The target was ribosome-binding factor A, a bacterial protein that helps the small ribosomal subunit mature, here from the Terrabacteria group. Its site comprised a highly charged N-terminal helix, a neighboring strand, and the end of a second helix with the loop that follows it.

Target sequence: MSNIKTERISDALIEQISYIIANEVKNGNIKFVTITDVKVSSDLSYAKVYFTVLDESKINETTKALKEASGFIRHELRDRVDIRQIPELTFVYDESIKHAQKIEDIIDKLHEEGK

Starting antibody Fv: VH: EVQLVESGGGLVQPGGSLRLSCAASGFPLMYQAMNWVRQAPGKGLEWVGEIKNFRHGGTTHYAESVKGRFTISRDDSKNSLYLQMNSLKTEDTAVYYCARRALVGVKSSAPGYNLDPWGQGTTVTVSS VL: DIVMTQTPLSLSVTPGQPASISCKSSQSLRDEDGYDRLNWVLQKPGQSPQRLIYEASRRFSGVPDRFSGSGSGTDFTLKISRVEAEDVGVYYCMQDRSHWTFGQGTKLEIK

A model of the two together, with the target as the first chain:
């Protein structure tokens, strides 16, 4: 499979997974979740679904809730996206946002100390 | 309900500026590539430009007729899209619509994205 | 830019009869994934545009099955099997293989 086909599938998946989470998943531990990226393997067997949460203290419980909902979400995708195989979904916290904030905190701390 | 509402149109003189707004409701704008389309009086539809979603860097592209004069921006926290129009010409007179990117690889049975919302448009008149 | 050419530019049809609109593109609309990036758009009198068909042949929700799209590559057709009064308006083909371009429009009227 070409990288272009994988990117098209990823675009469709991010749109549809976000809709399903917002409107169809009835789990109180899945709140204030933003899907930031979806990366699909070239053989369509698996996909990493990157997410953030408003409250960082909720990362672990949100990840568990999304894992528990992954089968339901995958089932819902069958009627929504035009691919031959719906990939297995693995929800991964998007560390890029967390990493960027950590760097900003270090810079702020150095500024407060006068150097 | 899924809805797009354009606003900010009006009467301006050639060389003037105007800013259009597009408010989205019923779906999160952040995952959508968005387009501006215009229709001059008695004419067909003409693409003005696009802005991609955050996953694709929010990059913009413009029709040659407006490049350098028009700027598309978005504020996903307000679920809103904007068109800044500068150095307006009489040929920019049109009804302006915002629209979602065409569906690709999404089935017609997919709720929320099996709809094609267009607003009522907002009218821009450029005349001396 | 990909140029879209529609024929005819005007149709006058007796209710209940079929209608057919042709759209040709200056370049293939087939993407690397094999999808034809062709849309059909209807603008009813006094209304905003609405898409009827995407990916050459797929109907949006709420679009009657008397509307069908066909074709591939550079040649596409919209068919209405039995025209009804509410079908009056201007039909545009539009490609999204690249930056959107529209055909000139086909005005459908009832005799």
């Amino acid at each position: 499979m070409s990288n272009i086909k994988t990117e098209r599938i990823s675009d469709a998946l991010i749109e549809q997974i976000s809709y399903i989470i917002a409107n169809e998943v009835k789990n109180g531990n899945i709140k204030f979740v933003t899907i930031t990226d979806v990366k699909v393997s070239s053989d369509l067997s698996y996909a990493k679904v990157y997410f953030t949460v408003l409250d960082e203290s909720k990362i672990n419980e949100t990840t568990k809730a999304l894992k528990e909902a992954s089968g339901f979400i995958r089932h819902e995708l069958r009627d929504r996206v035009d691919i031959r195989q719906i990939p297995e979904l693995t929800f991964v916290y998007d560390e890029s946002i967390k990493h960027a904030q950590k760097i900003e905190d270090i810079i702020d701390k150095l500024h407060e100390e006068g150097k | 309900e899924v809805q797009l509402v354009e606003s900010g149109g009006g009467l301006v003189q050639p060389g003037g500026s105007l800013r259009l707004s597009c408010a989205a409701s019923g779906f999160p704008l952040m995952y959508q590539a968005m387009n501006w389309v215009r229709q001059a009086p008695g004419k067909g539809l003409e693409w003005v430009g696009e802005i991609k979603n955050f996953r694709h860097g929010g990059t913009t592209h413009y029709a040659e007729s407006v490049k350098g004069r028009f700027t598309i921006s978005r504020d996903d926290s307000k679920n809103s899209l904007y068109l800044q129009m500068n150095s307006l010409k009489t040929e920019d007179t049109a009804v302006y619509y915002c629209a979602r990117r065409a569906l690709v690889g999404v089935k017609s049975s997919a709720p929320g994205y099996n709809l094609d919302p267009w607003g009522q448009g907002t009218t821009v008149t450029v005349s001396s | 830019d990909i140029v879209m050419t529609q024929t005819p530019l005007s149709l006058s049809v007796t209710p209940g009869q079929p209608a057919s609109i042709s759209c040709k593109s200056s370049q293939s609309l087939r993407d690397e994934d094999g999808y034809d990036r062709l849309n059909w758009v209807l603008q009813k009198p006094g209304q905003s545009p609405q898409r009827l068909i995407y990916e050459a042949s797929r109907r949006f929700s709420g679009v009657p099955d008397r509307f069908s799209g066909s074709g591939s590559g550079t040649d596409f057709t919209l068919k209405i099997s039995r025209v009804e009064a509410e079908d009056v308006g201007v039909y545009y083909c539009m490609q999204d293989r690249s930056h959107w371009t529209f055909g000139q429009g086909t005005k459908l009227e009832i005799k």

Binder residues are marked heavy or light and numbered sequentially along each chain; all other residues belong to the target. Initially, CDR-H1 and CDR-H2 met the first helix and the strand at T34 to D37, CDR-H3 reached across to R78 through D82, and the light chain lay by I4, K5, R8 and D82. All structures and binding effects described here were computed, not measured.

## Mutant 1: heavy N53S, light D33L

Heavy N53 in CDR-H2 had no stable target contact. Light D33 in CDR-L1 lay against K5, hydrogen-bonded to its backbone and formed a salt bridge with R8. The mutant ranked better than the start and became the current lead.

Heavy S53 also stayed off the target, while light L33 packed against K5 and I9. Light E32 picked up a salt bridge to R8, though the like-charged light R97 also came near that arginine. Adding nonpolar contact while keeping R8 paired may have helped, but neither mutation was tested alone.

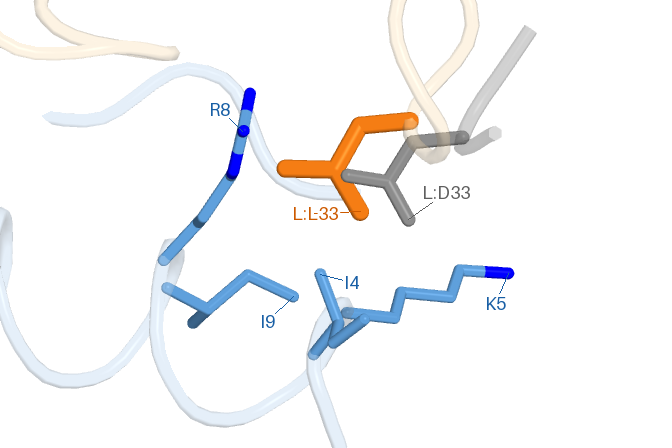
Light D33L beside I4, K5, R8 and I9, with the old side chain gray, the new one orange and target residues blue. Throughout, dashed lines are the polar contacts of just the one model drawn; the text goes by what most predictions agree on, which may be fewer bonds.

## Mutant 2: heavy F54W, heavy G105N

Heavy F54 in CDR-H2 rested on T36, and heavy G105 in CDR-H3 shared a backbone hydrogen bond with D82. Enlarging both was predicted to impair binding severely.

Heavy W54 additionally reached H99 and K102. Heavy N105 kept the backbone bond, added another to D82 and touched I83, but the light chain lost contacts with I9 and the D82 backbone. A polar amide may have suited the surroundings of I83 poorly, although the tryptophan could equally have been responsible.

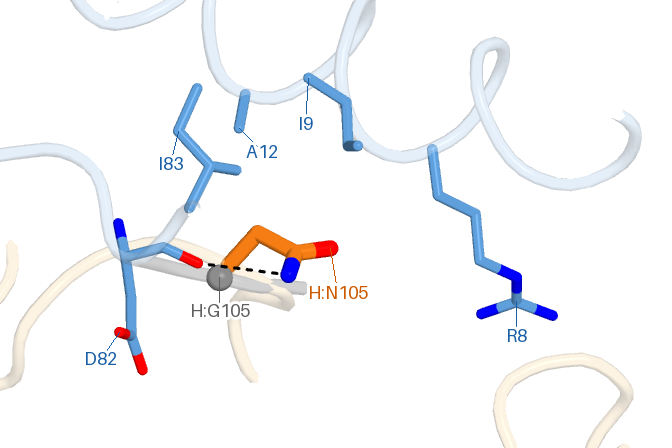
Heavy G105N with target R8, I9, A12, D82 and I83.

## Mutant 3: heavy V104Y

Heavy V104 in CDR-H3 only grazed R8 and A12. With tyrosine there, the design was less likely to bind, by the model.

The ring lay against R8 and other CDR-H3 residues gained contact with Q16, but heavy R55 lost a hydrogen bond to the V38 backbone and light L33 left I9. The extra bulk probably disturbed the fit elsewhere.

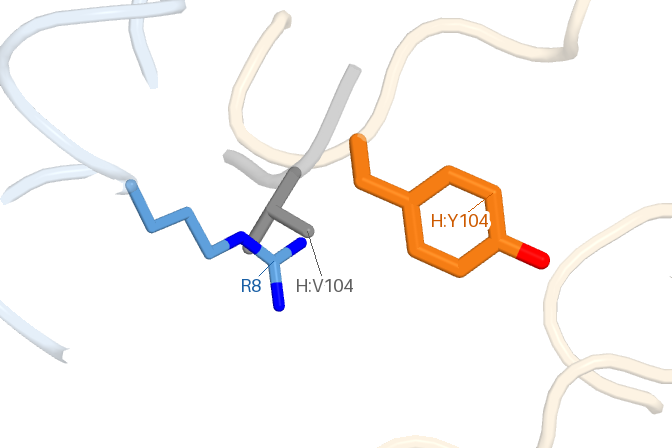
Heavy V104Y next to target R8.

## Mutant 4: heavy A102P, heavy G105F

Within CDR-H3, heavy A102 made no lasting contact, and heavy G105 offered only its backbone bond to D82. The pair was predicted to improve binding and was carried forward.

Heavy F105 preserved that bond and packed among K5, R8, I9 and I83, while heavy P102 stayed off the target. A ring covering the two isoleucines and the aliphatic stems of the basic residues plausibly outweighed the polar contacts lost at R8, V38 and D79. The proline may also have contributed by stiffening the loop.

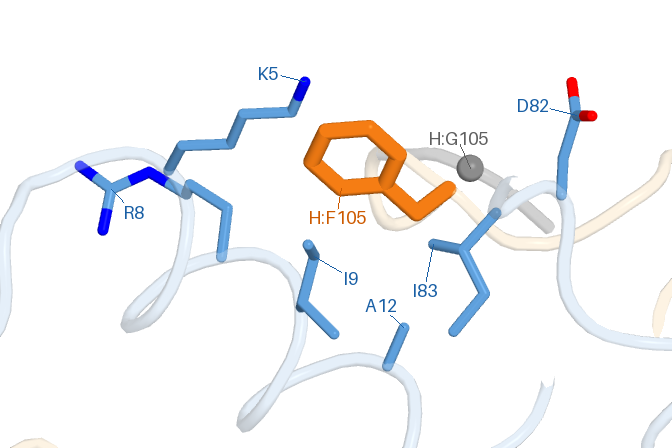
Heavy G105F with target K5, R8, I9, A12, D82 and I83.

## Mutant 5: heavy F105W, heavy P111E

Heavy F105 sat among K5, R8, I9 and I83, and heavy P111, further along CDR-H3, lay against Y19 and R80. This mutant ranked far worse than the current lead.

The binder shifted on the target. Heavy W105 kept most of the old contacts but lost K5, and heavy E111 hardly reached Y19 or R80, forming no salt bridge. An oversized ring, the loss of proline's packing and rigidity, or both could have been the cause.

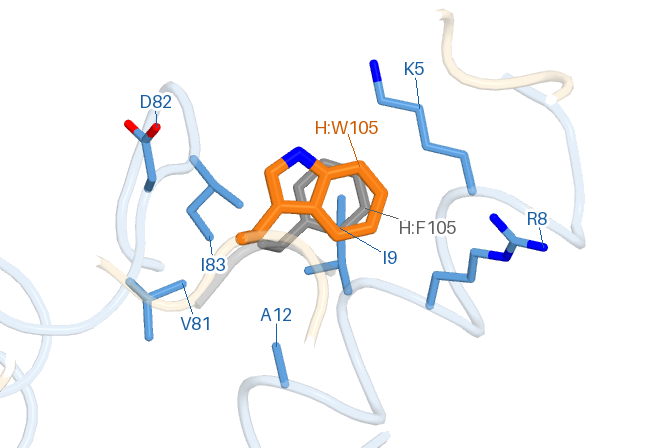
Heavy F105W with target K5, R8, I9, D82 and I83.

## Mutant 6: heavy F54S, heavy R55N

In CDR-H2, heavy F54 touched T36, while heavy R55 lay on I14 and formed salt bridges with E7, D11 and D37. By the model, the two smaller residues made binding much less likely.

Heavy S54 had no persistent contact, and heavy N55 managed only a hydrogen bond to D11. A short, neutral amide presumably could not replace arginine in this acidic cluster, though the missing ring may have added to the cost.

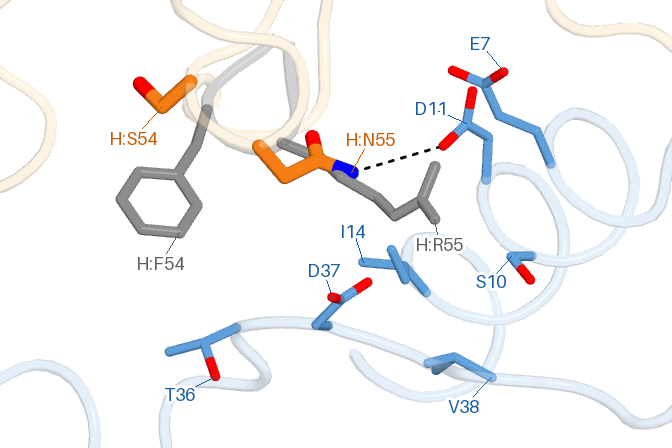
Heavy R55N and F54S with target E7, D11, I14, T36 and D37.

## Mutant 7: heavy A110Y, heavy P111L

Both CDR-H3 residues leaned on R80, and heavy P111 also met Y19. The mutant ranked worse.

Heavy Y110 packed against D79 and R80 and hydrogen-bonded to the latter, but heavy L111 lost steady contact with the target. As in mutant 5, removing the proline may have loosened this stretch, although a second mutation again clouded the comparison.

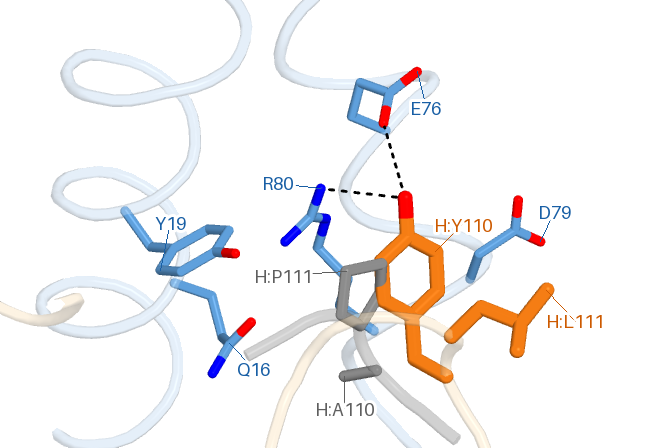
Heavy A110Y and P111L with target Q16, Y19, D79 and R80.

## Mutant 8: heavy Y113N, light E32K

Heavy Y113 in CDR-H3 rested against E15; light E32 in CDR-L1 touched I4 and paired with R8. Predicted binding was greatly impaired.

The model could not place this binder with confidence, so no new contacts could be read. Lysine near R8 could have been repulsive, and asparagine offered less packing surface than tyrosine, but both explanations remained conjecture.

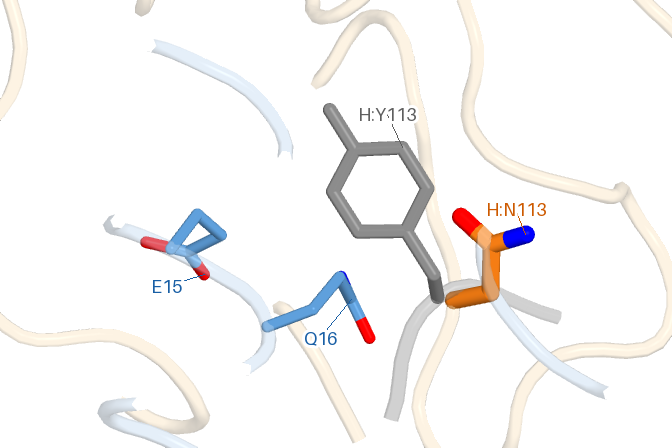
Heavy Y113N with target E15 and Q16.

## Mutant 9: heavy K107V, heavy G112F

Heavy K107 in CDR-H3 stretched along D79 to D82 and hydrogen-bonded to the backbones of R78 and R80. Heavy G112 just brushed Y19. The model judged this mutant less likely to bind.

Heavy V107 retained the R80 backbone bond but lost R78, D79 and V81, while heavy F112 gained packing against E15 and Y19. Lysine's length and charge probably suited the helix end in a way the new ring could not make up for.

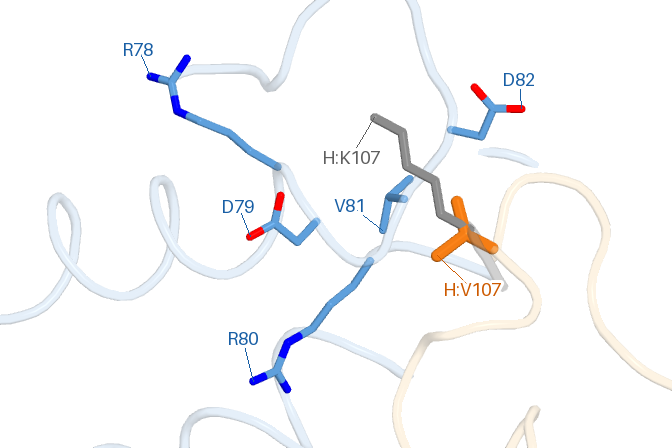
Heavy K107V alongside target R78 to D82.

## Mutant 10: heavy N114D

Heavy N114 in CDR-H3 had no consistent contact with the target. Aspartate there ranked better, and this mutant became the current lead.

Heavy D114 likewise stayed clear of the target, but heavy S109 regained a hydrogen bond to the D79 backbone and heavy Y113 formed one with E15. The benefit seemed indirect, perhaps through loop shape or overall charge.

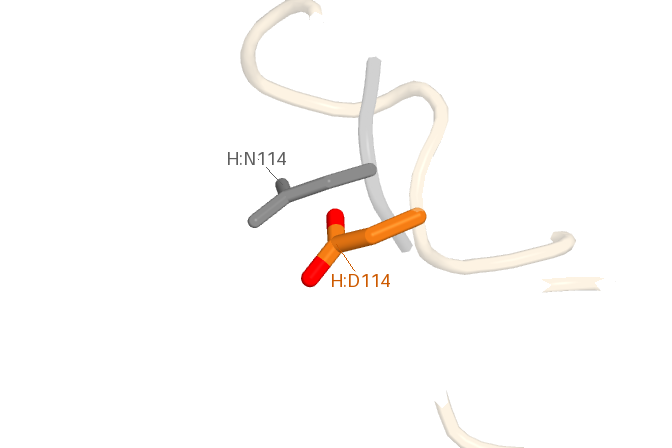
Heavy N114D, with no target residue near enough to be drawn.

## Mutant 11: heavy G26L, heavy Y31F

In CDR-H1, heavy G26 skimmed Y19, while heavy Y31 packed against I14, E15, S18 and I35 and hydrogen-bonded to the I35 backbone. The ranking was essentially unchanged, and the current lead was kept.

Heavy L26 remained peripheral. Heavy F31 held I14, E15 and S18 but lost I35, suggesting that the ring mattered more than its hydroxyl, unless the leucine masked a cost.

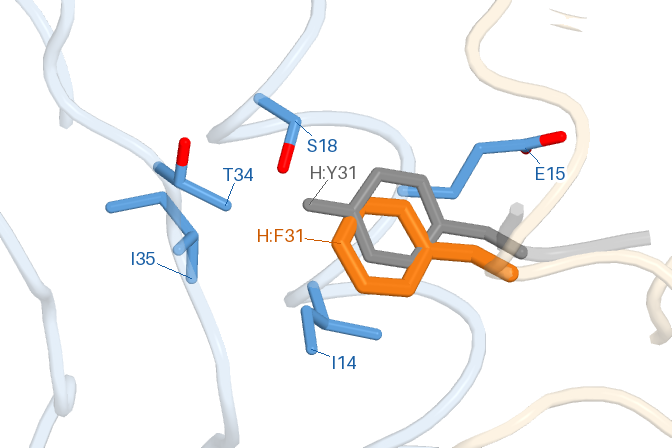
Heavy Y31F with target I14, E15, S18, T34 and I35.

## Mutant 12: heavy Y31L, heavy A110Q

Heavy Y31 spanned the first helix and I35 of the strand, and heavy A110 touched R80. Together the mutations left the design far less likely to bind, by the model.

The binder moved, leaving heavy L31 on T36 and heavy Q110 scarcely in reach of D79 and R80. Heavy R101 and light R37 came close to the like-charged R8. Given the tolerance for phenylalanine, losing the aromatic ring was a plausible cause, though the glutamine could not be excluded.

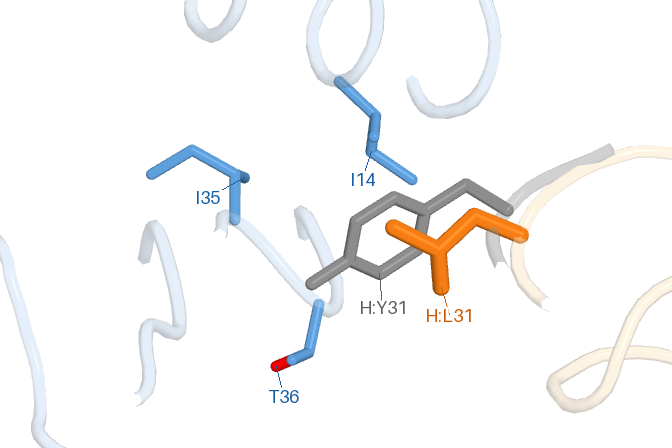
Heavy Y31L with target I14, I35 and T36, the old binder overlaid on the new pose.

## Mutant 13: heavy L103V, heavy Y113T

Heavy L103 in CDR-H3 lay against D11 and E15, and heavy Y113 both packed against and hydrogen-bonded to E15. The shortened pair ranked much worse.

Heavy V103 touched A12 instead, and heavy T113 only grazed Q16. These small, branched side chains apparently lacked the reach to cover the helix around E15, although their separate effects were unresolved.

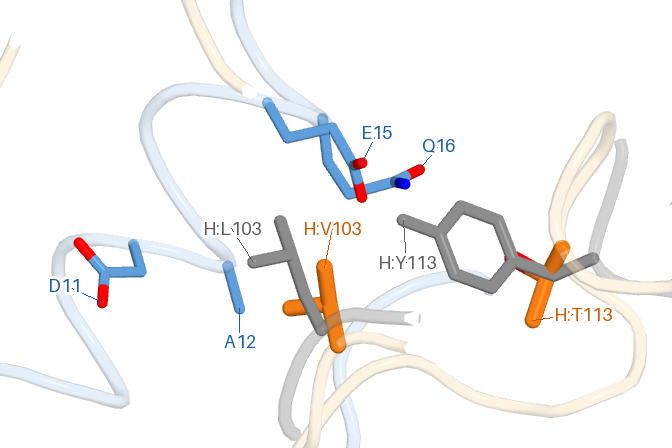
Heavy L103V and Y113T with target D11, A12, E15 and Q16.

## Mutant 14: heavy F105V

Heavy F105 contacted K5, R8, I9 and I83 and bonded through its backbone to D82. Valine was predicted to impair binding sharply.

Heavy V105 kept the backbone bond and I83 but no longer reached the first helix. This single mutation tied the loss to the side chain, probably because phenylalanine bridged helix and loop where valine was too short.

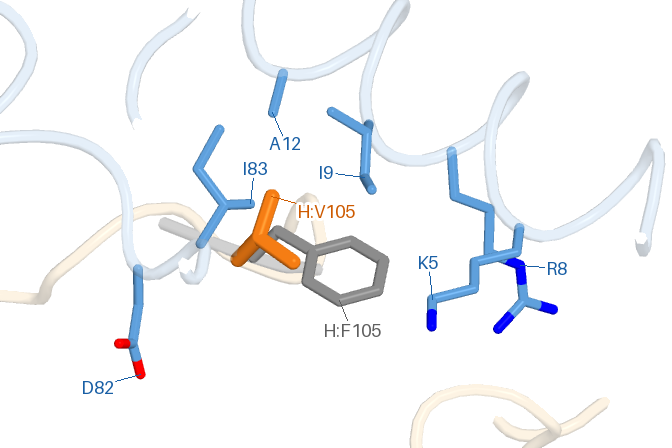
Heavy F105V with target K5, R8, I9, A12, D82 and I83.

## The final design and the target's preferences

Mutant 10 was the best overall and ranked far better than the start, with a confidently predicted interface. It carried heavy N53S, A102P, G105F and N114D, plus light D33L.

Final sequence: VH: EVQLVESGGGLVQPGGSLRLSCAASGFPLMYQAMNWVRQAPGKGLEWVGEIKSFRHGGTTHYAESVKGRFTISRDDSKNSLYLQMNSLKTEDTAVYYCARRPLVFVKSSAPGYDLDPWGQGTTVTVSS VL: DIVMTQTPLSLSVTPGQPASISCKSSQSLRDELGYDRLNWVLQKPGQSPQRLIYEASRRFSGVPDRFSGSGSGTDFTLKISRVEAEDVGVYYCMQDRSHWTFGQGTKLEIK

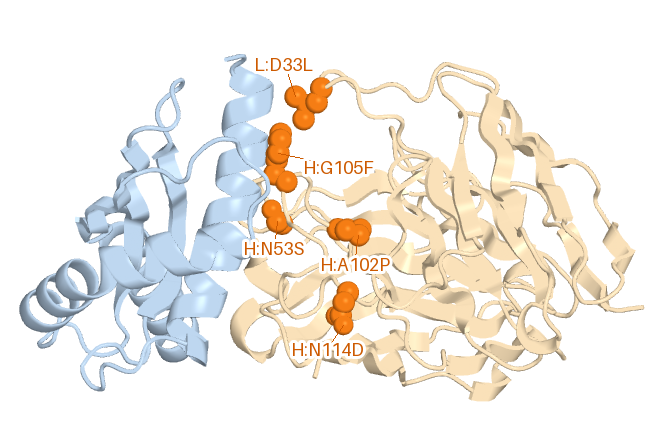
The final complex, with the target pale blue, the binder pale orange and side chains that differ from the start as orange spheres.

The predictions most clearly favored phenylalanine at heavy 105, between I9 and I83. Single mutations also supported valine over bulky tyrosine at heavy 104, and aspartate over asparagine at heavy 114, outside the contact surface.

With less certainty, paired mutations pointed to an aromatic ring at heavy 31, arginine at heavy 55 for the acidic E7, D11 and D37, and leucine at heavy 103 with tyrosine at heavy 113 around E15. Near R80, the model preferred lysine at heavy 107, a small residue at heavy 110 and proline at heavy 111. At the start of the first helix, it favored an acid at light 32 and leucine at light 33.

The predictions argued against shortening the side chains that spanned the site, replacing heavy P111 or adding positive charge near R8. They also cautioned against adding bulk just to gain contacts, since several mutants touched new target residues and still ranked worse.